Q: The only tryptophan in bS6, a small ribosomal subunit protein from Synechocystis, lies on a strand in the site that this 80-residue minibinder covers. These are the sequences.

Target: MLVNSYELMVILRPDLNEERVSQEVTKYQEFLTNNAAEEVSVKVWGKRRLAYQIRRFNDGIYVLFNFNGEGQQIALIERDMRLNDNVMRFLSIKLTPEKPEKEKKAKAVAVEA

Starting binder: SESYEEAKERLLKLAEEVEKTRDKELLKKFKKEFRRFILKEFSERGLEVPNIDMSNYSIEDVIDFFFTVLDYLALRAARQ

Computed backbone of the complex, before any changes:
């Protein structure tokens, strides 16, 4: 019923070339779309230093997905990522619905009243 | 009253001690304080708190989760 906003950070192995990174990004973007996610956006931040080094690597390729949905996508995509050797870390965060902030609330009140 | 940077540094030191000593009581203390950190920092940023049930996590899993959270918060800050 209520649509939520989600943010999914994915950290890929830093030794992937651009083509493999693009394939992984496209894979998960399509995964989200195929599982009823809406307004899917992706930002590839590129290679960044890890906040704390994973034993094998000091860097990772950071990808950030944002999407709207009811949440059924989260368990599915996380299960797939857990099995994907190219994904080192991931974190899914549900964004608190700050019901279109004050600006949107104020707008709605003015129009309706 | 503790700033994000102060809390982060404190937890980093505590994580190092947990890793070095493998002390179960210190791990319990770290989990408790890390949970408080997540609740505070995510709430302040308009984020829902992720599932933070670490009861069955190994030391390695807890520390990995801690650094994943730090990675996320750092990335989110750089976004702005």
């Amino acid at each position: 019923m209520l649509v939520n906003s989600y943010e999914l950070m994915v950290i890929l192995r830093p030794d992937l070339n651009e083509e493999r990174v693009s394939q992984e990004v496209t894979k998960y973007q399509e995964f989200l779309t195929n599982n009823a996610a809406e307004e899917v956006s992706v930002k590839v931040w590129g290679k960044r230093r890890l906040a704390y080094q994973i034993r094998r690597f000091n860097d990772g390729i950071y990808v950030l997905f944002n999407f709207n949905g009811e949440g059924q996508q989260i368990a599915l995509i996380e299960r797939d990522m857990r099995l994907n050797d190219n994904v080192m870390r991931f974190l899914s965060i549900k964004l608190t619905p700050e019901k279109p902030e004050k600006e949107k609330k104020a707008k709605a009140v003015a129009v309706e009243a | 009253s503790e700033s994000y940077e102060e809390a982060k540094e404190r937890l980093l030191k505590l994580a190092e001690e947990v890793e070095k000593t493998r002390d179960k009581e210190l791990l319990k203390k770290f989990k408790k304080e890390f949970r408080r950190f997540i609740l505070k920092e995510f709430s302040e940023r308009g984020l829902e708190v992720p599932n933070i049930d670490m009861s069955n996590y190994s030391i390695e899993d807890v520390i990995d989760f801690f650094f994943t959270v730090l990675d996320y918060l750092a990335l989110r800050a750089a976004r702005q």

How do they meet?

A: The binder's third helix lies across the target's sheet, reaching that tryptophan, W45, while a short binder strand pairs with the target at K94. All structures and binding effects here come from calculation rather than measurement.

Q: What does E to Q at position 48, on the binder's strand, do?

A: The prediction is unchanged. Q48 still rests against the target's K94 but gives up the salt bridge and backbone hydrogen bond to it, so these seem dispensable here.

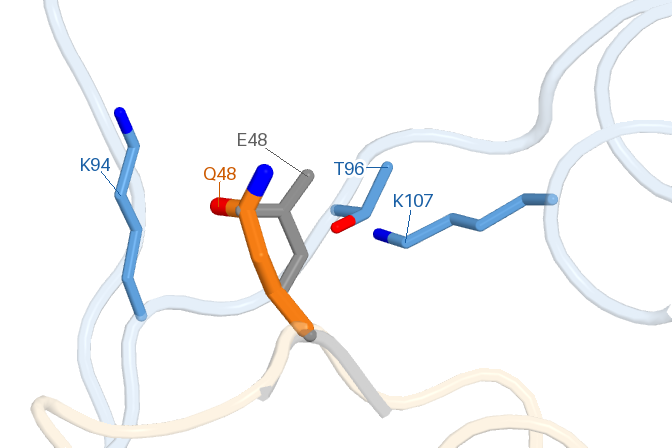
E to Q at position 48 near target K94, T96 and K107, with the old side chain gray, the new orange and target residues blue. Only one of the repeated predictions is pictured each time, with dashes for its possible hydrogen bonds; a bond that most other predictions lack is treated as absent in the text.

Q: And E to D at position 48, with F to Y at position 65 in the third helix?

A: This variant comes out level with the start. The shorter acid keeps both bonds to the target's K94, while Y65 only grazes the target's L91, where F65 sits snugly.

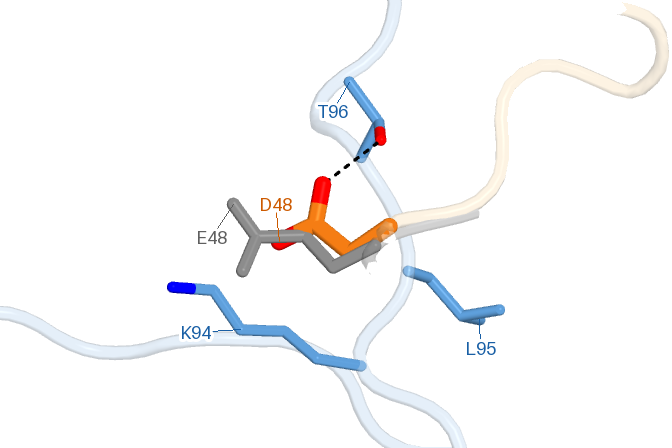
E to D at position 48, beside target K94, L95 and T96.

Q: What about E to W at position 48 and, in the third helix, D to N at position 71?

A: The pair comes out ahead in the prediction and becomes the working design. W48 keeps the strand pairing with the target's K94. Position 71 trades contacts with the target's I11, Y62 and R89 for its loop, touching L50 and Y52 and hydrogen-bonding to the backbone of A51 and Y52. Binder K8, L12 and L70 also gain contact with Y52. A neutral amide may suit this loop, but neither edit is isolated.

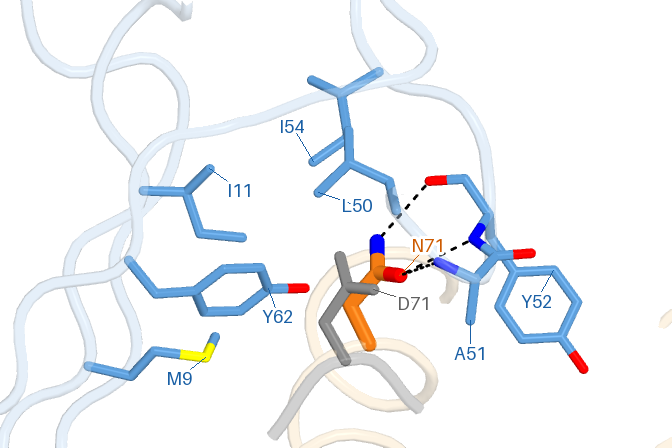
D to N at position 71, among target residues including L50, A51, Y52 and Y62.

Q: Next, W to E at position 48, with L to I at position 70 in the third helix?

A: The prediction hardly moves. The strand pairing survives, while I70 slips off the target's Y52 and binder N71 loses its packing against the loop. The tryptophan seems optional.

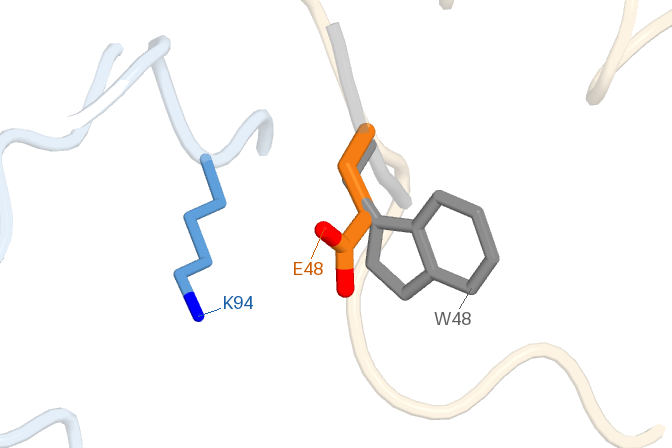
W to E at position 48, beside target K94.

Q: What of S to G at position 1 and K to F at position 8, in the first helix?

A: They come out behind in the prediction. Position 1 stays clear of the target. F8 touches the target's Y52 but cannot hydrogen-bond to it, and binder L12 loses that ring. Disturbed packing around Y52 is a possible cause.

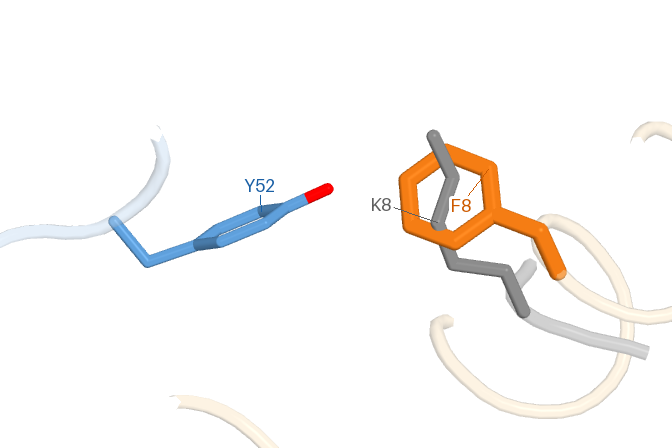
K to F at position 8, beside target Y52.

Q: How does V to W at position 49, on the strand, fare?

A: It falls behind in the prediction. V49 brushes the target's L91, S92 and I93, whereas W49 finds no lasting contact. So small a loss explains little, though the ring may be too bulky.

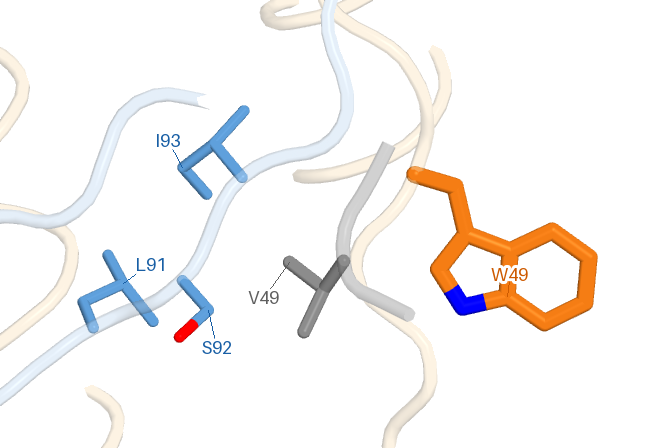
V to W at position 49, near target L91, S92 and I93.

Q: And P to D at position 50, just past the strand, with L to I at position 75 in the third helix?

A: The prediction puts this variant behind. The binder shifts on the target, D50 leaves the target's S92 and I93, and I75 loses the target's M9 while keeping W45 and Y62. Both edits give up nonpolar contact, so either could be responsible.

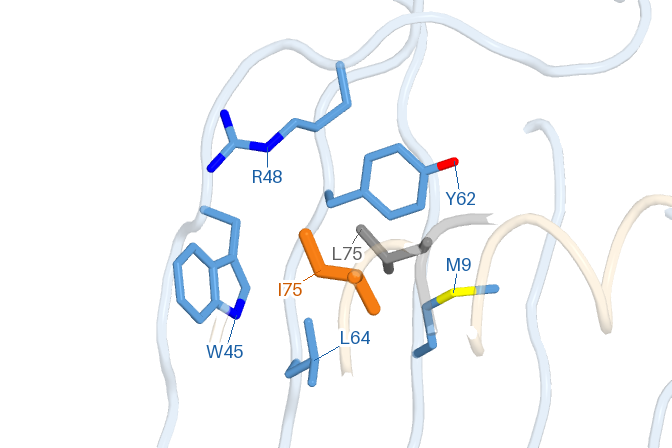
L to I at position 75, among target M9, W45, R48, Y62 and L64.

Q: What does L to Y at position 47, on the strand, do?

A: It comes out far behind in the prediction. Y47 keeps the target's I93 and adds L95, while binder R79 ends up near the target's like-charged K43. That repulsion or a poorly accommodated hydroxyl may contribute, but the contacts do not explain so large a drop.

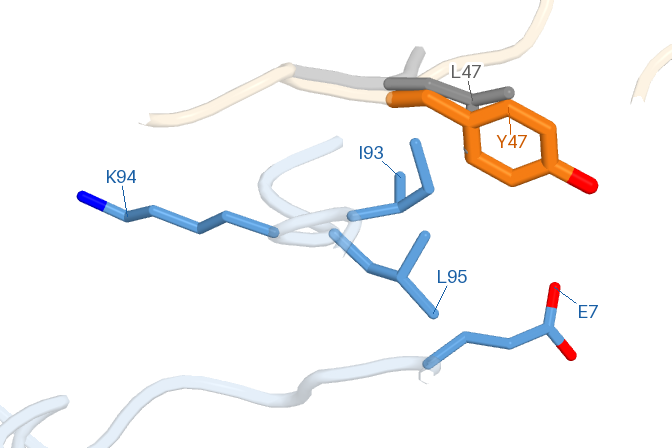
L to Y at position 47, near target E7, I93, K94 and L95.

Q: What about L to F at position 47, with F to I at position 67 in the third helix?

A: These finish even with the working design in the prediction. F47 reaches the target's I93 and L95 just as tyrosine does, and I67 still meets the target's Y52. A ring seems tolerable at 47, casting suspicion on the hydroxyl.

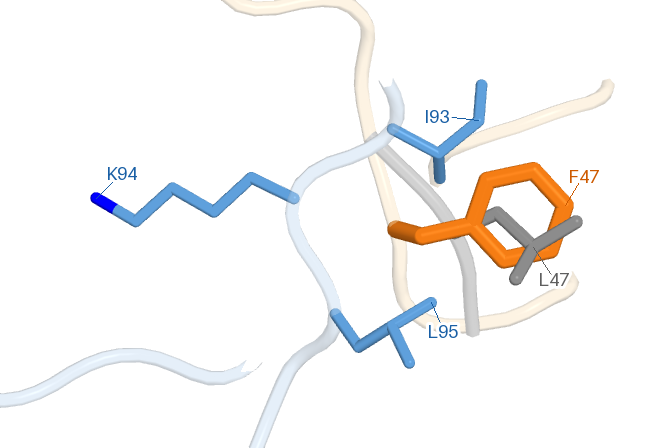
L to F at position 47, beside target I93, K94 and L95.

Q: And L to F at position 47 with L to A at position 70?

A: This variant lands far behind in the prediction. F47 makes the same contacts, but A70 cannot reach the target's Y52, and binder P50 loses the target's I93. Since F47 is tolerated with I67, alanine is the likelier culprit. Isoleucine at 70 also leaves Y52 without a predicted penalty, so lost bulk may matter more than that contact.

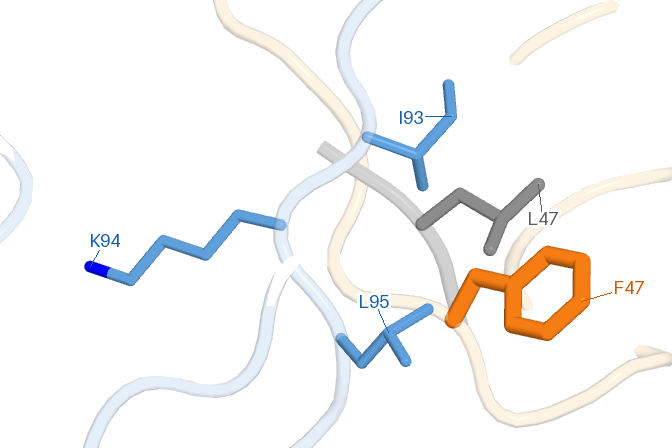
L to F at position 47, with target I93, K94 and L95.

Q: What does D to E at position 64, in the third helix, change?

A: The prediction stays level. Either acid forms a salt bridge with the target's R89. Binder K8 loses its hydrogen bond to the target's Y52 at no apparent cost.

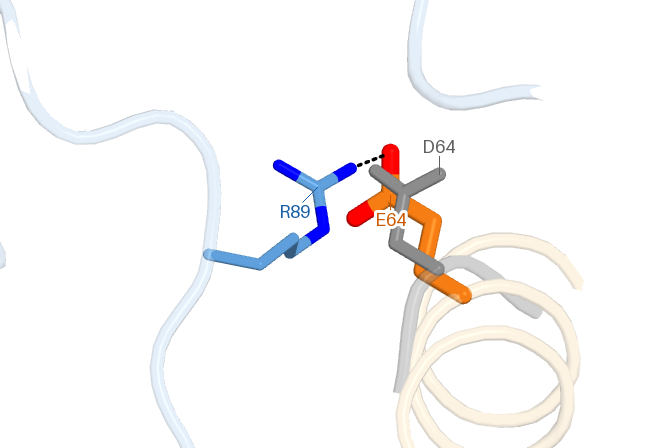
D to E at position 64, beside target R89.

Q: Along that helix, what of T to D at position 68 and R to F at position 76?

A: Together they come out behind in the prediction. D68 gains a salt bridge with the target's R89, but F76 drops one with the target's E7 and touches nothing consistently. Binder N71 also loosens against the loop. The new charge pair apparently fails to compensate.

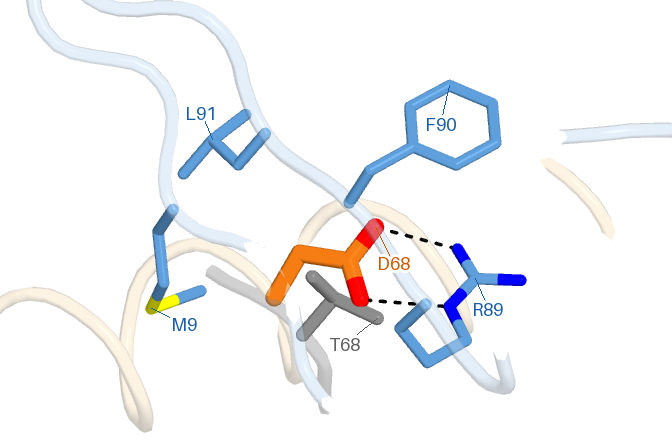
T to D at position 68, near target M9, R89, F90 and L91.

Q: How about R to M at position 79, near that helix's end?

A: Methionine comes out ahead in the prediction and joins the working design. It gives up arginine's salt bridge with the target's E7, keeps W45 and adds L64. A flexible nonpolar chain probably suits this greasy patch, and binder R76 still pairs with E7.

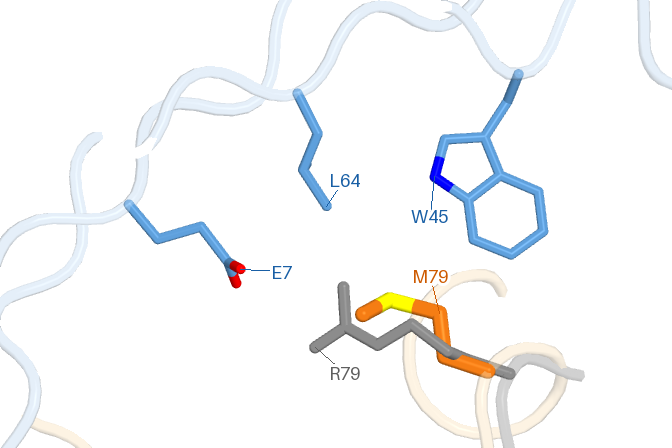
R to M at position 79, near target E7, W45 and L64.

Q: And A to G at position 74, in the same helix, with M to I at position 79?

A: The predicted result is about the same. G74 loses a faint touch on the target's A51, and I79 holds the target's W45 without L64. A nonpolar contact with the tryptophan may be enough.

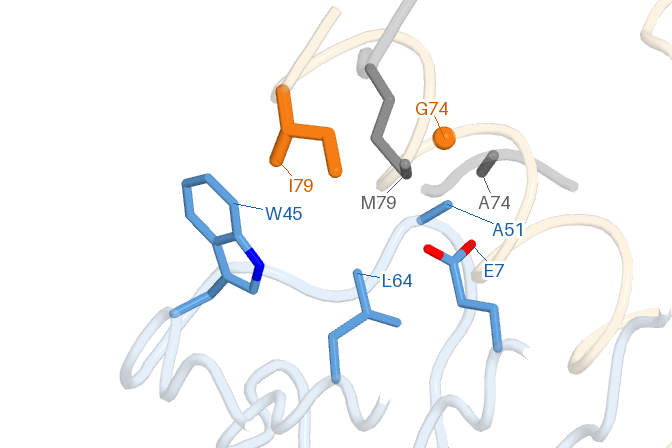
A to G at position 74 and M to I at position 79, with target E7, W45, A51 and L64.

Q: What about P to V at position 50 and N to H at position 51, in the loop after the strand?

A: The prediction places this pair ahead, and both edits carry forward. V50 keeps the target's S92 and I93, adds its Y6 and I74, and makes a backbone hydrogen bond with S92. Valine has the backbone NH that proline lacks, which plausibly extends the strand pairing. H51 only skims the target's E78, though its share cannot be separated.

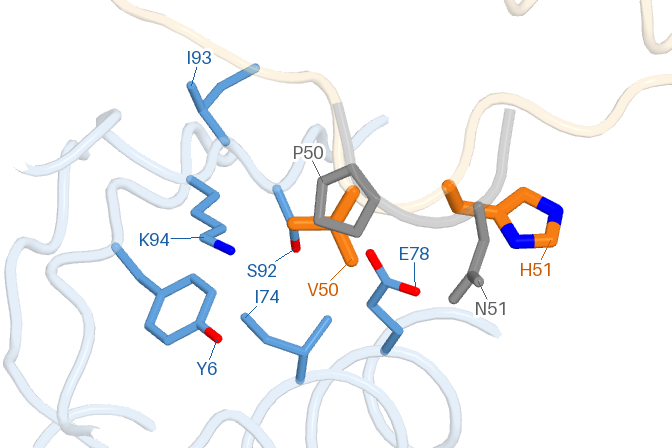
P to V at position 50 and N to H at position 51, near target Y6, I74, E78, S92 and I93.

Q: What of D to Q at position 64 with F to W at position 67?

A: Neither gain nor loss shows in the prediction. Q64 replaces the salt bridge to the target's R89 with a hydrogen bond, and W67 still leans on the target's Y52.

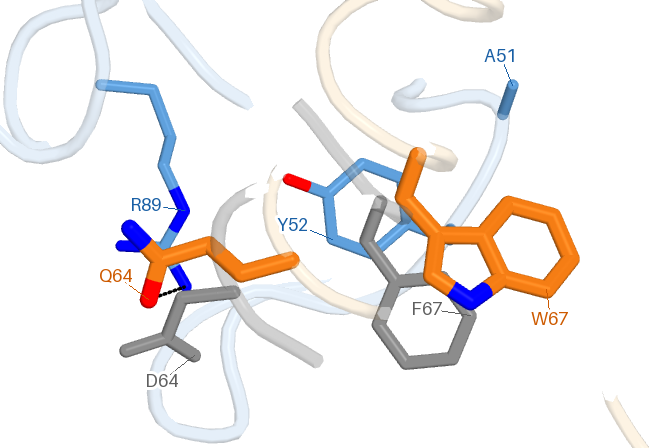
D to Q at position 64 and F to W at position 67, near target A51, Y52 and R89.

Q: And W to E at position 48 with F to A at position 67?

A: This variant ties with the working design in the prediction. E48 keeps the pairing with the target's K94, A67 barely reaches the target's Y52, and binder F65 leaves the target's L91. Neither large ring seems essential.

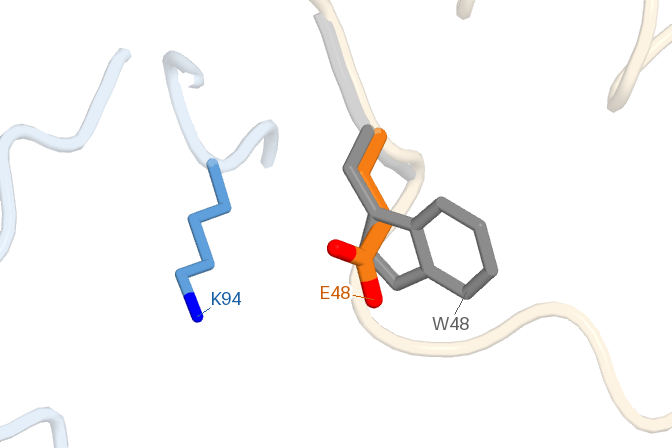
W to E at position 48, next to target K94.

Q: Which design is best overall?

A: The one carrying W48, V50, H51, N71 and M79, which comes out far ahead of the start in the prediction, with a confidently modelled interface.

Its sequence: SESYEEAKERLLKLAEEVEKTRDKELLKKFKKEFRRFILKEFSERGLWVVHIDMSNYSIEDVIDFFFTVLNYLALRAAMQ

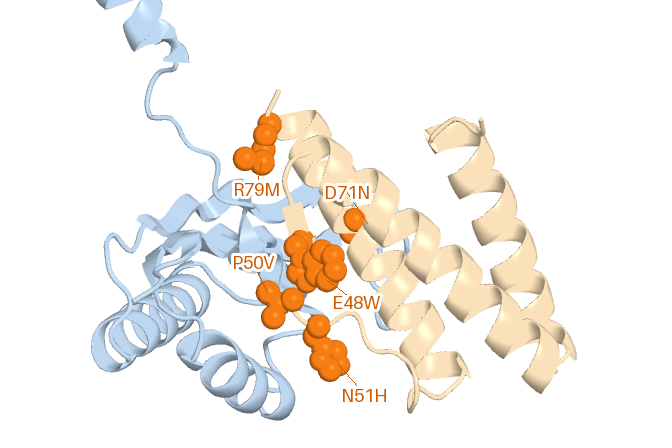
The whole complex, with the target pale blue, the binder pale orange and side chains that differ from the start as orange spheres.

Q: What does this target want from a binder?

A: The predictions favor a strand paired with the target from S92 to T96, with leucine or phenylalanine at binder position 47 and valines at 49 and 50. On the third helix, they favor Y72, L75 and methionine or isoleucine at 79 over the target's nonpolar patch of M9, W45, L91 and I93. They also favor N71 against the target's Y52 loop, a bulky aliphatic residue at 70, and R76 facing the target's E7. Binder positions 48, 64 and 67 accept varied side chains.

The predictions argue against tyrosine at 47, tryptophan at 49 and probably alanine at 70. Phenylalanine at 8 or 76, aspartate at 50 or 68, and isoleucine at 75 are also suspect, though each appears only alongside another edit.